User: A glutamate sits amid an acidic, helical patch on this nucleotidyltransferase from the Bacteroidota/Chlorobiota group. How does a nanobody meet it?

The target: MTFSEKYLKRLAIFEKALKKFQNLLSLNLELNILIEVASKRFEYTFETMWKVLKLYLSEIKGIECNSPMDCIKAAYQNELIPERYEQDFIEMVKLKNEIVHIYNDEIALKIYHQIIPEYINAMTVVYENLKKEM

The starting nanobody: EVQLQASGGGFVQPGGSLRLSCAASGATLDSYVMGWFRQAPGKEREFVSAIRTGSVERHYYADSVKGRFTISRDNSKNTVYLQMNSLRAEDTATYYCAWARYRYKLYNPDYWGQGTQVTVSS

Folding the sequences together gives this model.
């Protein structure tokens, strides 16, 4: 199986972003600061993920996808996203557009704190599936 | 437009059980989240439990209720249940059901039901 240099670079960028996002779980930050950092790392990690999915689908499956939602659906149809996580990725696409409205609400902070590990886990599974294809 | 009808509250002794119901009408059959919040007098409203529909059903619980409360759903009636076991005095509150399109929006749900009172006392 042959992967382009462009793909390998994109996968490495996603891996690095994901590791920074994962490391957030071990930091002892004040909740407000935690949510701000998590939001930034979520945005970057998700962006790098759907871009590497786009490149994988194009180069390996011959499938073009042109938006985050389009690429998430194609990745699901091609077994890169397990059924268990399908709704999580749909929610991530939507959250990306609304994340700035969550801050400074006690209930929102607690709910978002529960969501962060789940999104990290979901994107970790996608990374592991991409690694298995190598 | 969604309307929520909560029921099943009551009086119970510590260690007892109650089952709350929340029936949704006007809801779409798409993926959504329904959940329970509670508010004791003089306290902020707090998250209790939620169920997310879709390809794979997901259940969520506040740490304070894990192992004692179980959330479930009857899709044919658009009804969500909260089975509350091993009830404690600190579970006394008005319980509200809520509906949201996505889990991250549960902090400000699209629709709220009426409260139903749960009182745990000897």
């Amino acid at each position: 199986m042959t992967f382009s240099e462009k793909y390998l670079k994109r996968l490495a960028i996603f891996e690095k972003a994901l590791k920074k996002f994962q490391n957030l779980l071990s930091l002892n930050l004040e909740l407000n600061i935690l949510i701000e950092v998590a939001s930034k790392r979520f945005e970057y990690t998700f962006e790098t993920m759907w871009k590497v999915l786009k490149l994988y689908l194009s180069e390996i499956k011959g499938i073009e996808c042109n938006s985050p939602m389009d690429c998430i659906k194609a990745a699901y149809q091609n077994e890169l996203i397990p059924e268990r996580y399908e709704q999580d990725f749909i929610e991530m696409v939507k959250l990306k557009n609304e994340i700035v409205h969550i801050y400074n609400d006690e209930i929102a902070l607690k709910i978002y704190h529960q969501i962060i590990p789940e999104y990290i886990n979901a994107m970790t599974v996608v990374y592991e599936n991409l690694k298995k294809e190598m | 437009e969604v309307q929520l009808q909560a029921s099943g509250g009551g009086f119970v002794q510590p260690g007892g059980s109650l089952r709350l119901s929340c029936a949704a009408s006007g809801a779409t059959l798409d993926s959504y989240v329904m959940g329970w919040f509670r508010q004791a007098p003089g306290k902020e409203r707090e998250f209790v439990s939620a169920i997310r529909t879709g390809s794979v059903e997901r259940h969520y619980y506040a740490d304070s209720v894990k192992g004692r409360f179980t959330i479930s759903r009857d899709n044919s009636k658009n009804t969500v249940y909260l089975q509350m076991n091993s009830l404690r005095a600190e579970d006394t509150a008005t319980y509200y059901c809520a509906w949201a399109r996505y889990r991250y929006k549960l902090y400000n749900p699209d629709y709220w039901g009426q409260g139903t009172q749960v009182t745990v006392s000897s």

Expert: That glutamate, E91, meets binder R52, Y102 and R103. All structures and binding effects here are modeled predictions, not measurements. Numbering runs sequentially along each chain, not by an antibody scheme.

User: What does V56G do in the binder's CDR2?

Expert: Predicted binding is improved. Valine rests against target E83 and R84, while glycine only grazes R84. Binder Y60 gains contact with target I115 and E118, though other polar contacts go, so trimming the loop may let the nanobody settle differently. This variant becomes the parent sequence.

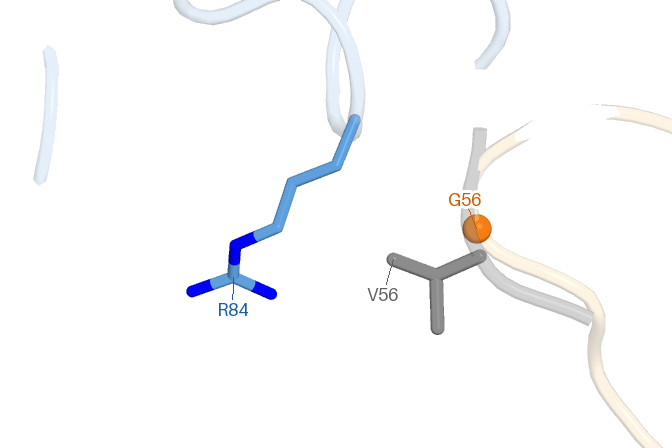
V56G beside target R84, with the old side chain gray, the new residue orange and the target blue. These views use one predicted model apiece and draw its polar contacts as dashes; the text counts only contacts that most of the models share.

User: And S31G in CDR1, with Y104H and Y107F in CDR3?

Expert: Predicted binding is essentially unchanged, so the parent stays. Binder G31 nearly loses target Q87, H104 hydrogen-bonds to target E98, and F107 shifts toward target I111 and I115. Gains and losses may cancel.

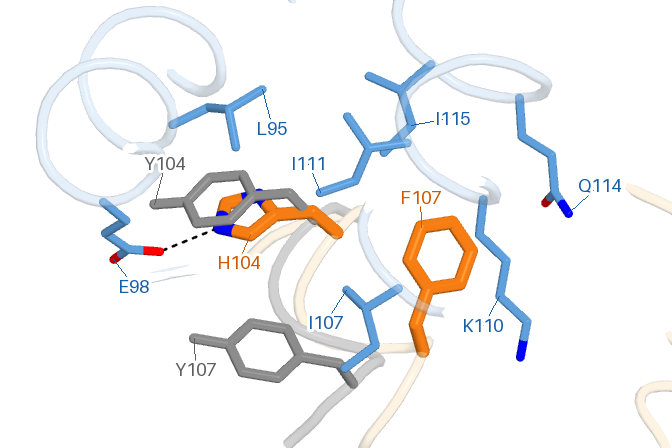
Y104H and Y107F with target L95, E98, I107, I111 and I115.

User: What about Y102F with Y104R?

Expert: The variant comes out level in the prediction and is not kept. Binder F102 still lies against target E91 and K94, suggesting the hydroxyl is dispensable. Binder R104 gives up target K94 and E98 but hydrogen-bonds to Y119 and the L95 backbone.

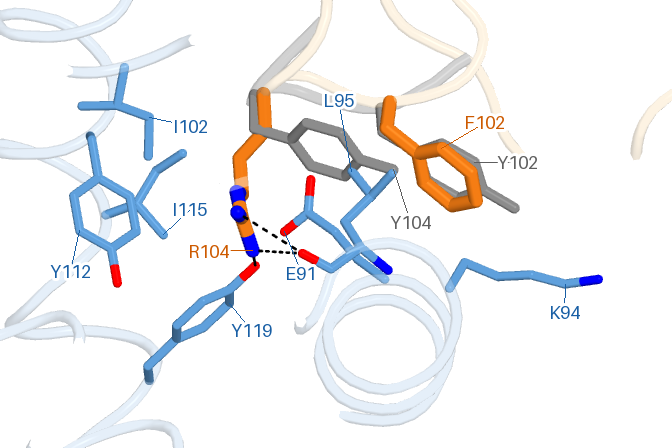
Y102F and Y104R with target E91, K94, L95 and Y119.

User: How do S31G, R52G and Y107S fare together?

Expert: They underperform in silico. The glycines give up contact with target Q87 and a salt bridge to target D88, while binder S107 keeps only part of the tyrosine's packing. Any of these losses could contribute.

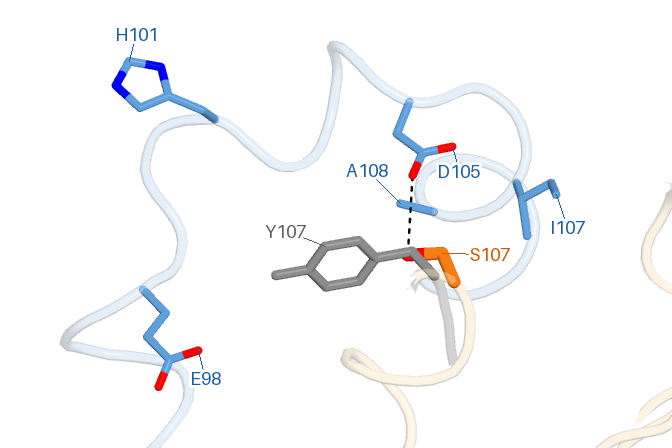
Y107S with target H101, D105, I107 and A108.

User: What happens with R103S, Y104W and K105R?

Expert: The calculation shows no clear preference, and the parent stands. Binder S103 loses arginine's salt bridges to target D88, E91 and E118, but hydrogen-bonds to E91, which binder R52 now also reaches. Tryptophan still covers target K94 and L95, and neither residue at binder 105 makes steady contact.

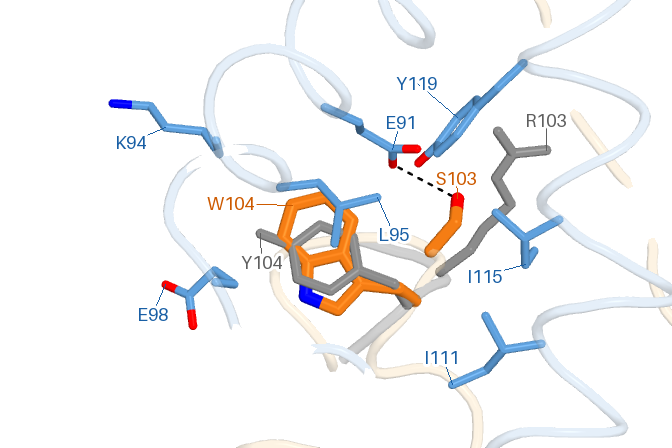
R103S and Y104W with target E91, K94, L95 and I111.

User: And R58A, R101Y and Y102F?

Expert: This variant is less likely to bind, by the model. Alanine removes binder R58's salt bridges to target D88 and E118 and its hydrogen bond to the R84 backbone. That is the likeliest cause, though not isolated: binder 101 has little contact either way, and F102 preserves the packing.

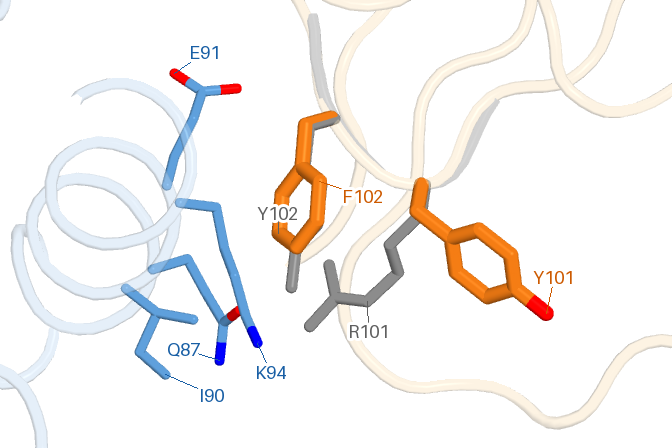
R101Y and Y102F with target Q87, I90, E91 and K94.

User: What does Y102S do alone?

Expert: Predicted binding is sharply reduced. Tyrosine spans target E91 and K94, whereas serine reaches only E91. A flat ring can cover the carbon stems of these charged side chains, and serine is probably too small for that.

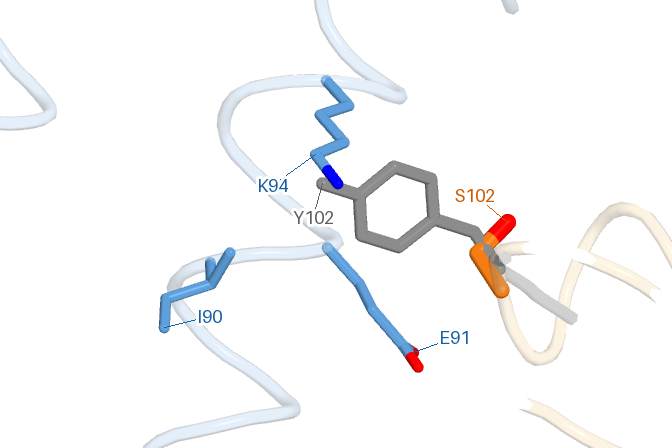
Y102S with target I90, E91 and K94.

User: How about R52S, Y102N and L106I?

Expert: They are strongly disfavored by the calculation. The parent uses these positions to touch target D88, E91, K94 and I111. The variant has no reliable modeled placement, so its contacts cannot explain the result.

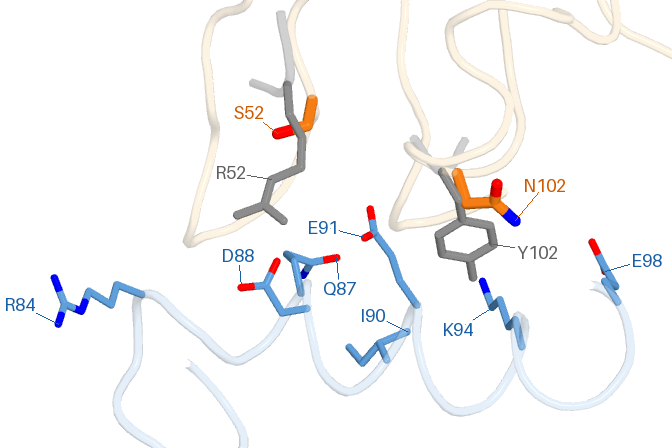
R52S and Y102N with target D88, E91 and K94.

User: What of V33T in CDR1, T53V in CDR2, and R103S?

Expert: This combination comes out ahead in the prediction and becomes the parent sequence. Binder T33 brushes target E91, while position 53 makes no steady contact before or after. Binder S103 again trades salt bridges for hydrogen bonding to E91, and R52 gains a bridge there. Serine may make room for R52, but the earlier R103S variant is level, so it cannot take sole credit.

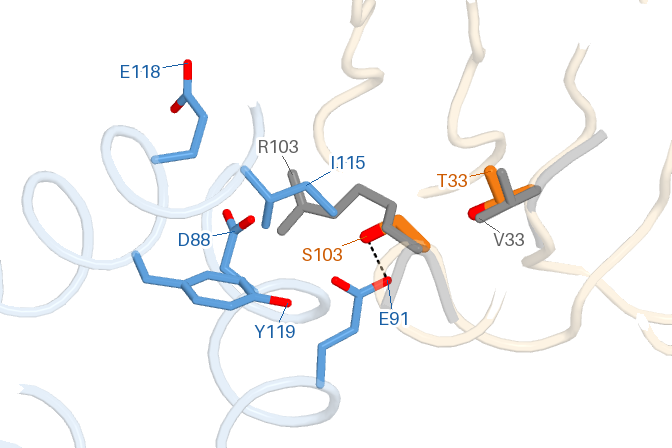
V33T and R103S with target D88, E91, I115 and E118.

User: And T33D?

Expert: It falls far behind in the prediction. Replacing neutral threonine with aspartate puts a negative charge beside target E91, and binder S31 loses target Q87. Repulsion between the carboxylates is the likely reason.

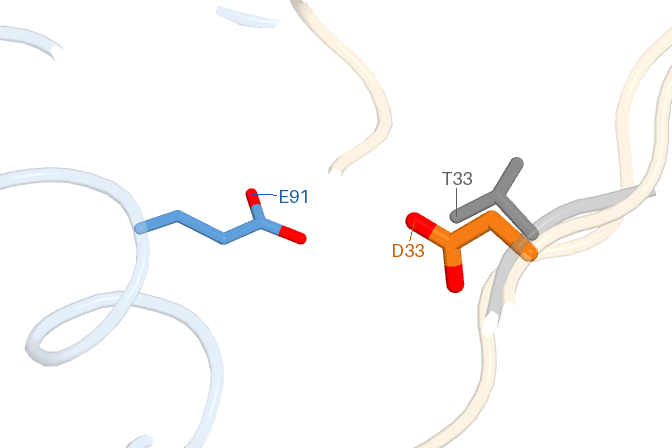
T33D beside target E91.

User: What about S31T, R52Y and S103R?

Expert: Predicted binding is reduced. Binder R103 recovers its salt bridges, but Y52 loses those to target D88 and E91, and T31 drops the hydrogen bond to target Q87. A positive charge at 103 apparently cannot offset the other swaps.

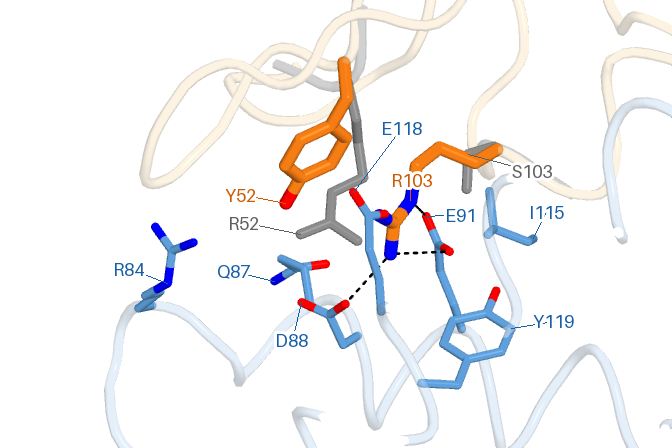
R52Y and S103R with target Q87, D88, E91 and E118.

User: How do K105R and L106I do in CDR3?

Expert: The pair outperforms the parent in silico and is carried forward. Binder R105 keeps lysine's salt bridge to target E98, while I106 loses leucine's faint contact with target I111, which binder Y104 now packs against. These small shifts do not clearly explain the gain.

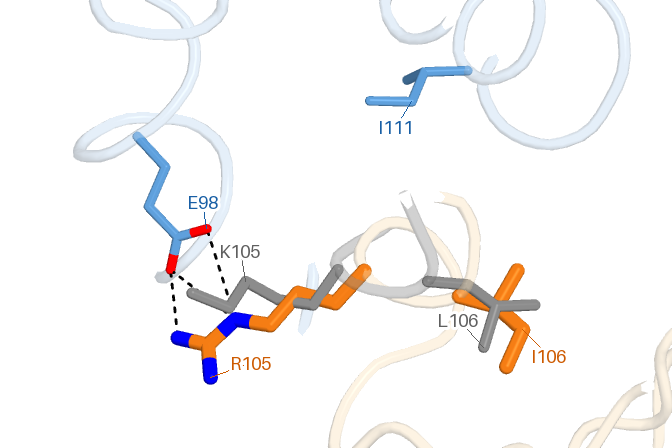
K105R and L106I with target E98 and I111.

User: And R52I alone?

Expert: It is much less likely to bind, by the model. Arginine lies along target Q87 and pairs with D88 and E91, while isoleucine touches I115 instead. Hydrophobic contact seems a poor substitute for a long, positive side chain among these acids.

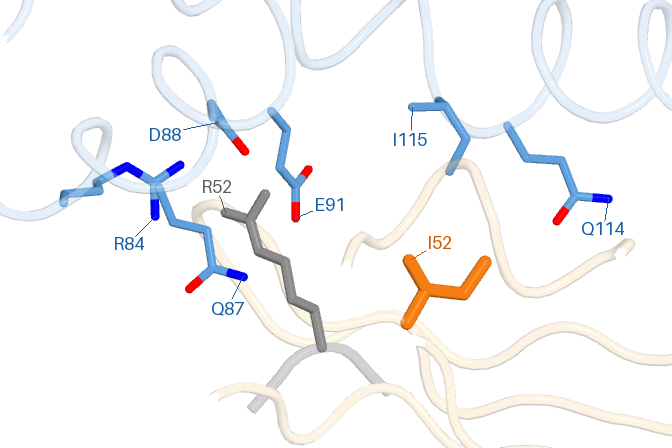
R52I with target Q87, D88, E91 and I115.

User: What about Y102W with Y107I?

Expert: The variant underperforms badly in silico. Binder W102 keeps target E91 and K94 and adds I90. Isoleucine at binder 107 keeps target I111 and adds A108, but loses I107, K110, Q114 and I115. That shrunken coverage may be responsible, though tryptophan's bulk could also matter.

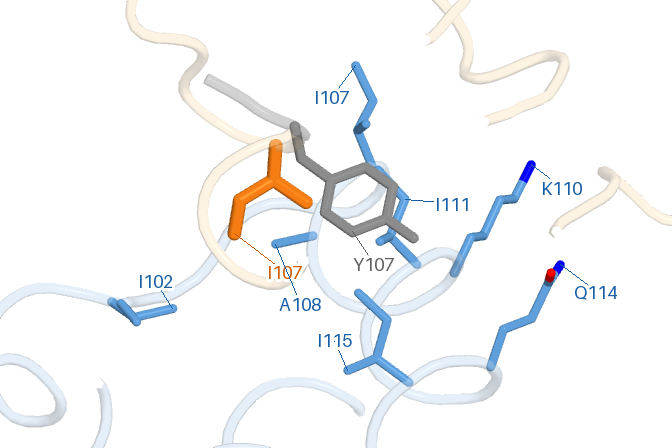
Y107I with target I107, A108, K110, I111, Q114 and I115.

User: And R52K, G56A and Y102I?

Expert: The calculation strongly disfavors them. Binder K52 keeps the bridges to target D88 and E91, I102 still meets target E91 and K94, and A56 presses on target R84, whose backbone loses its hydrogen bond from binder R58. Such similar contacts leave the large drop unexplained, although side-chain shape may matter.

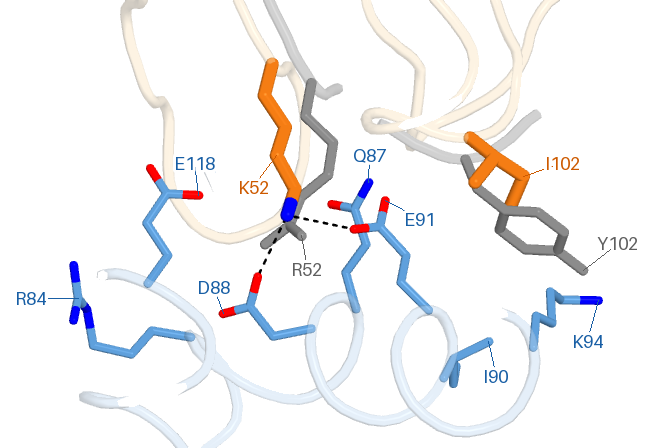
R52K and Y102I with target Q87, D88, E91 and K94.

User: Which design is best overall?

Expert: The one carrying V33T, T53V, V56G, R103S, K105R and L106I. Its predicted binding is greatly improved over the start, with a confidently modeled interface.

Its sequence: EVQLQASGGGFVQPGGSLRLSCAASGATLDSYTMGWFRQAPGKEREFVSAIRVGSGERHYYADSVKGRFTISRDNSKNTVYLQMNSLRAEDTATYYCAWARYSYRIYNPDYWGQGTQVTVSS

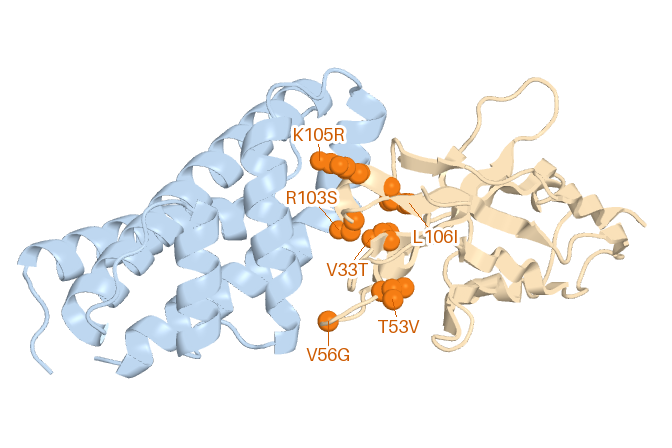
The final complex, with the target pale blue, the binder pale orange and changed side chains as orange spheres.

User: So what does this target want from a binder?

Expert: The predictions favor arginine at binder 52 for target D88 and E91, and tyrosine, or possibly phenylalanine, at binder 102 across target E91 and K94. They also favor glycine over valine at binder 56.

With less direct evidence, they support binder R58 against target D88 and E118, S103 hydrogen-bonding to target E91, and a positive residue at binder 105 near target E98. An aromatic ring at binder 107 suits the patch around target I111 and I115, while binder 104, over target L95, appears to accept several large side chains.

They argue against aspartate at binder 33, losing the charge at 52, and shrinking the ring at 102 to a small polar group.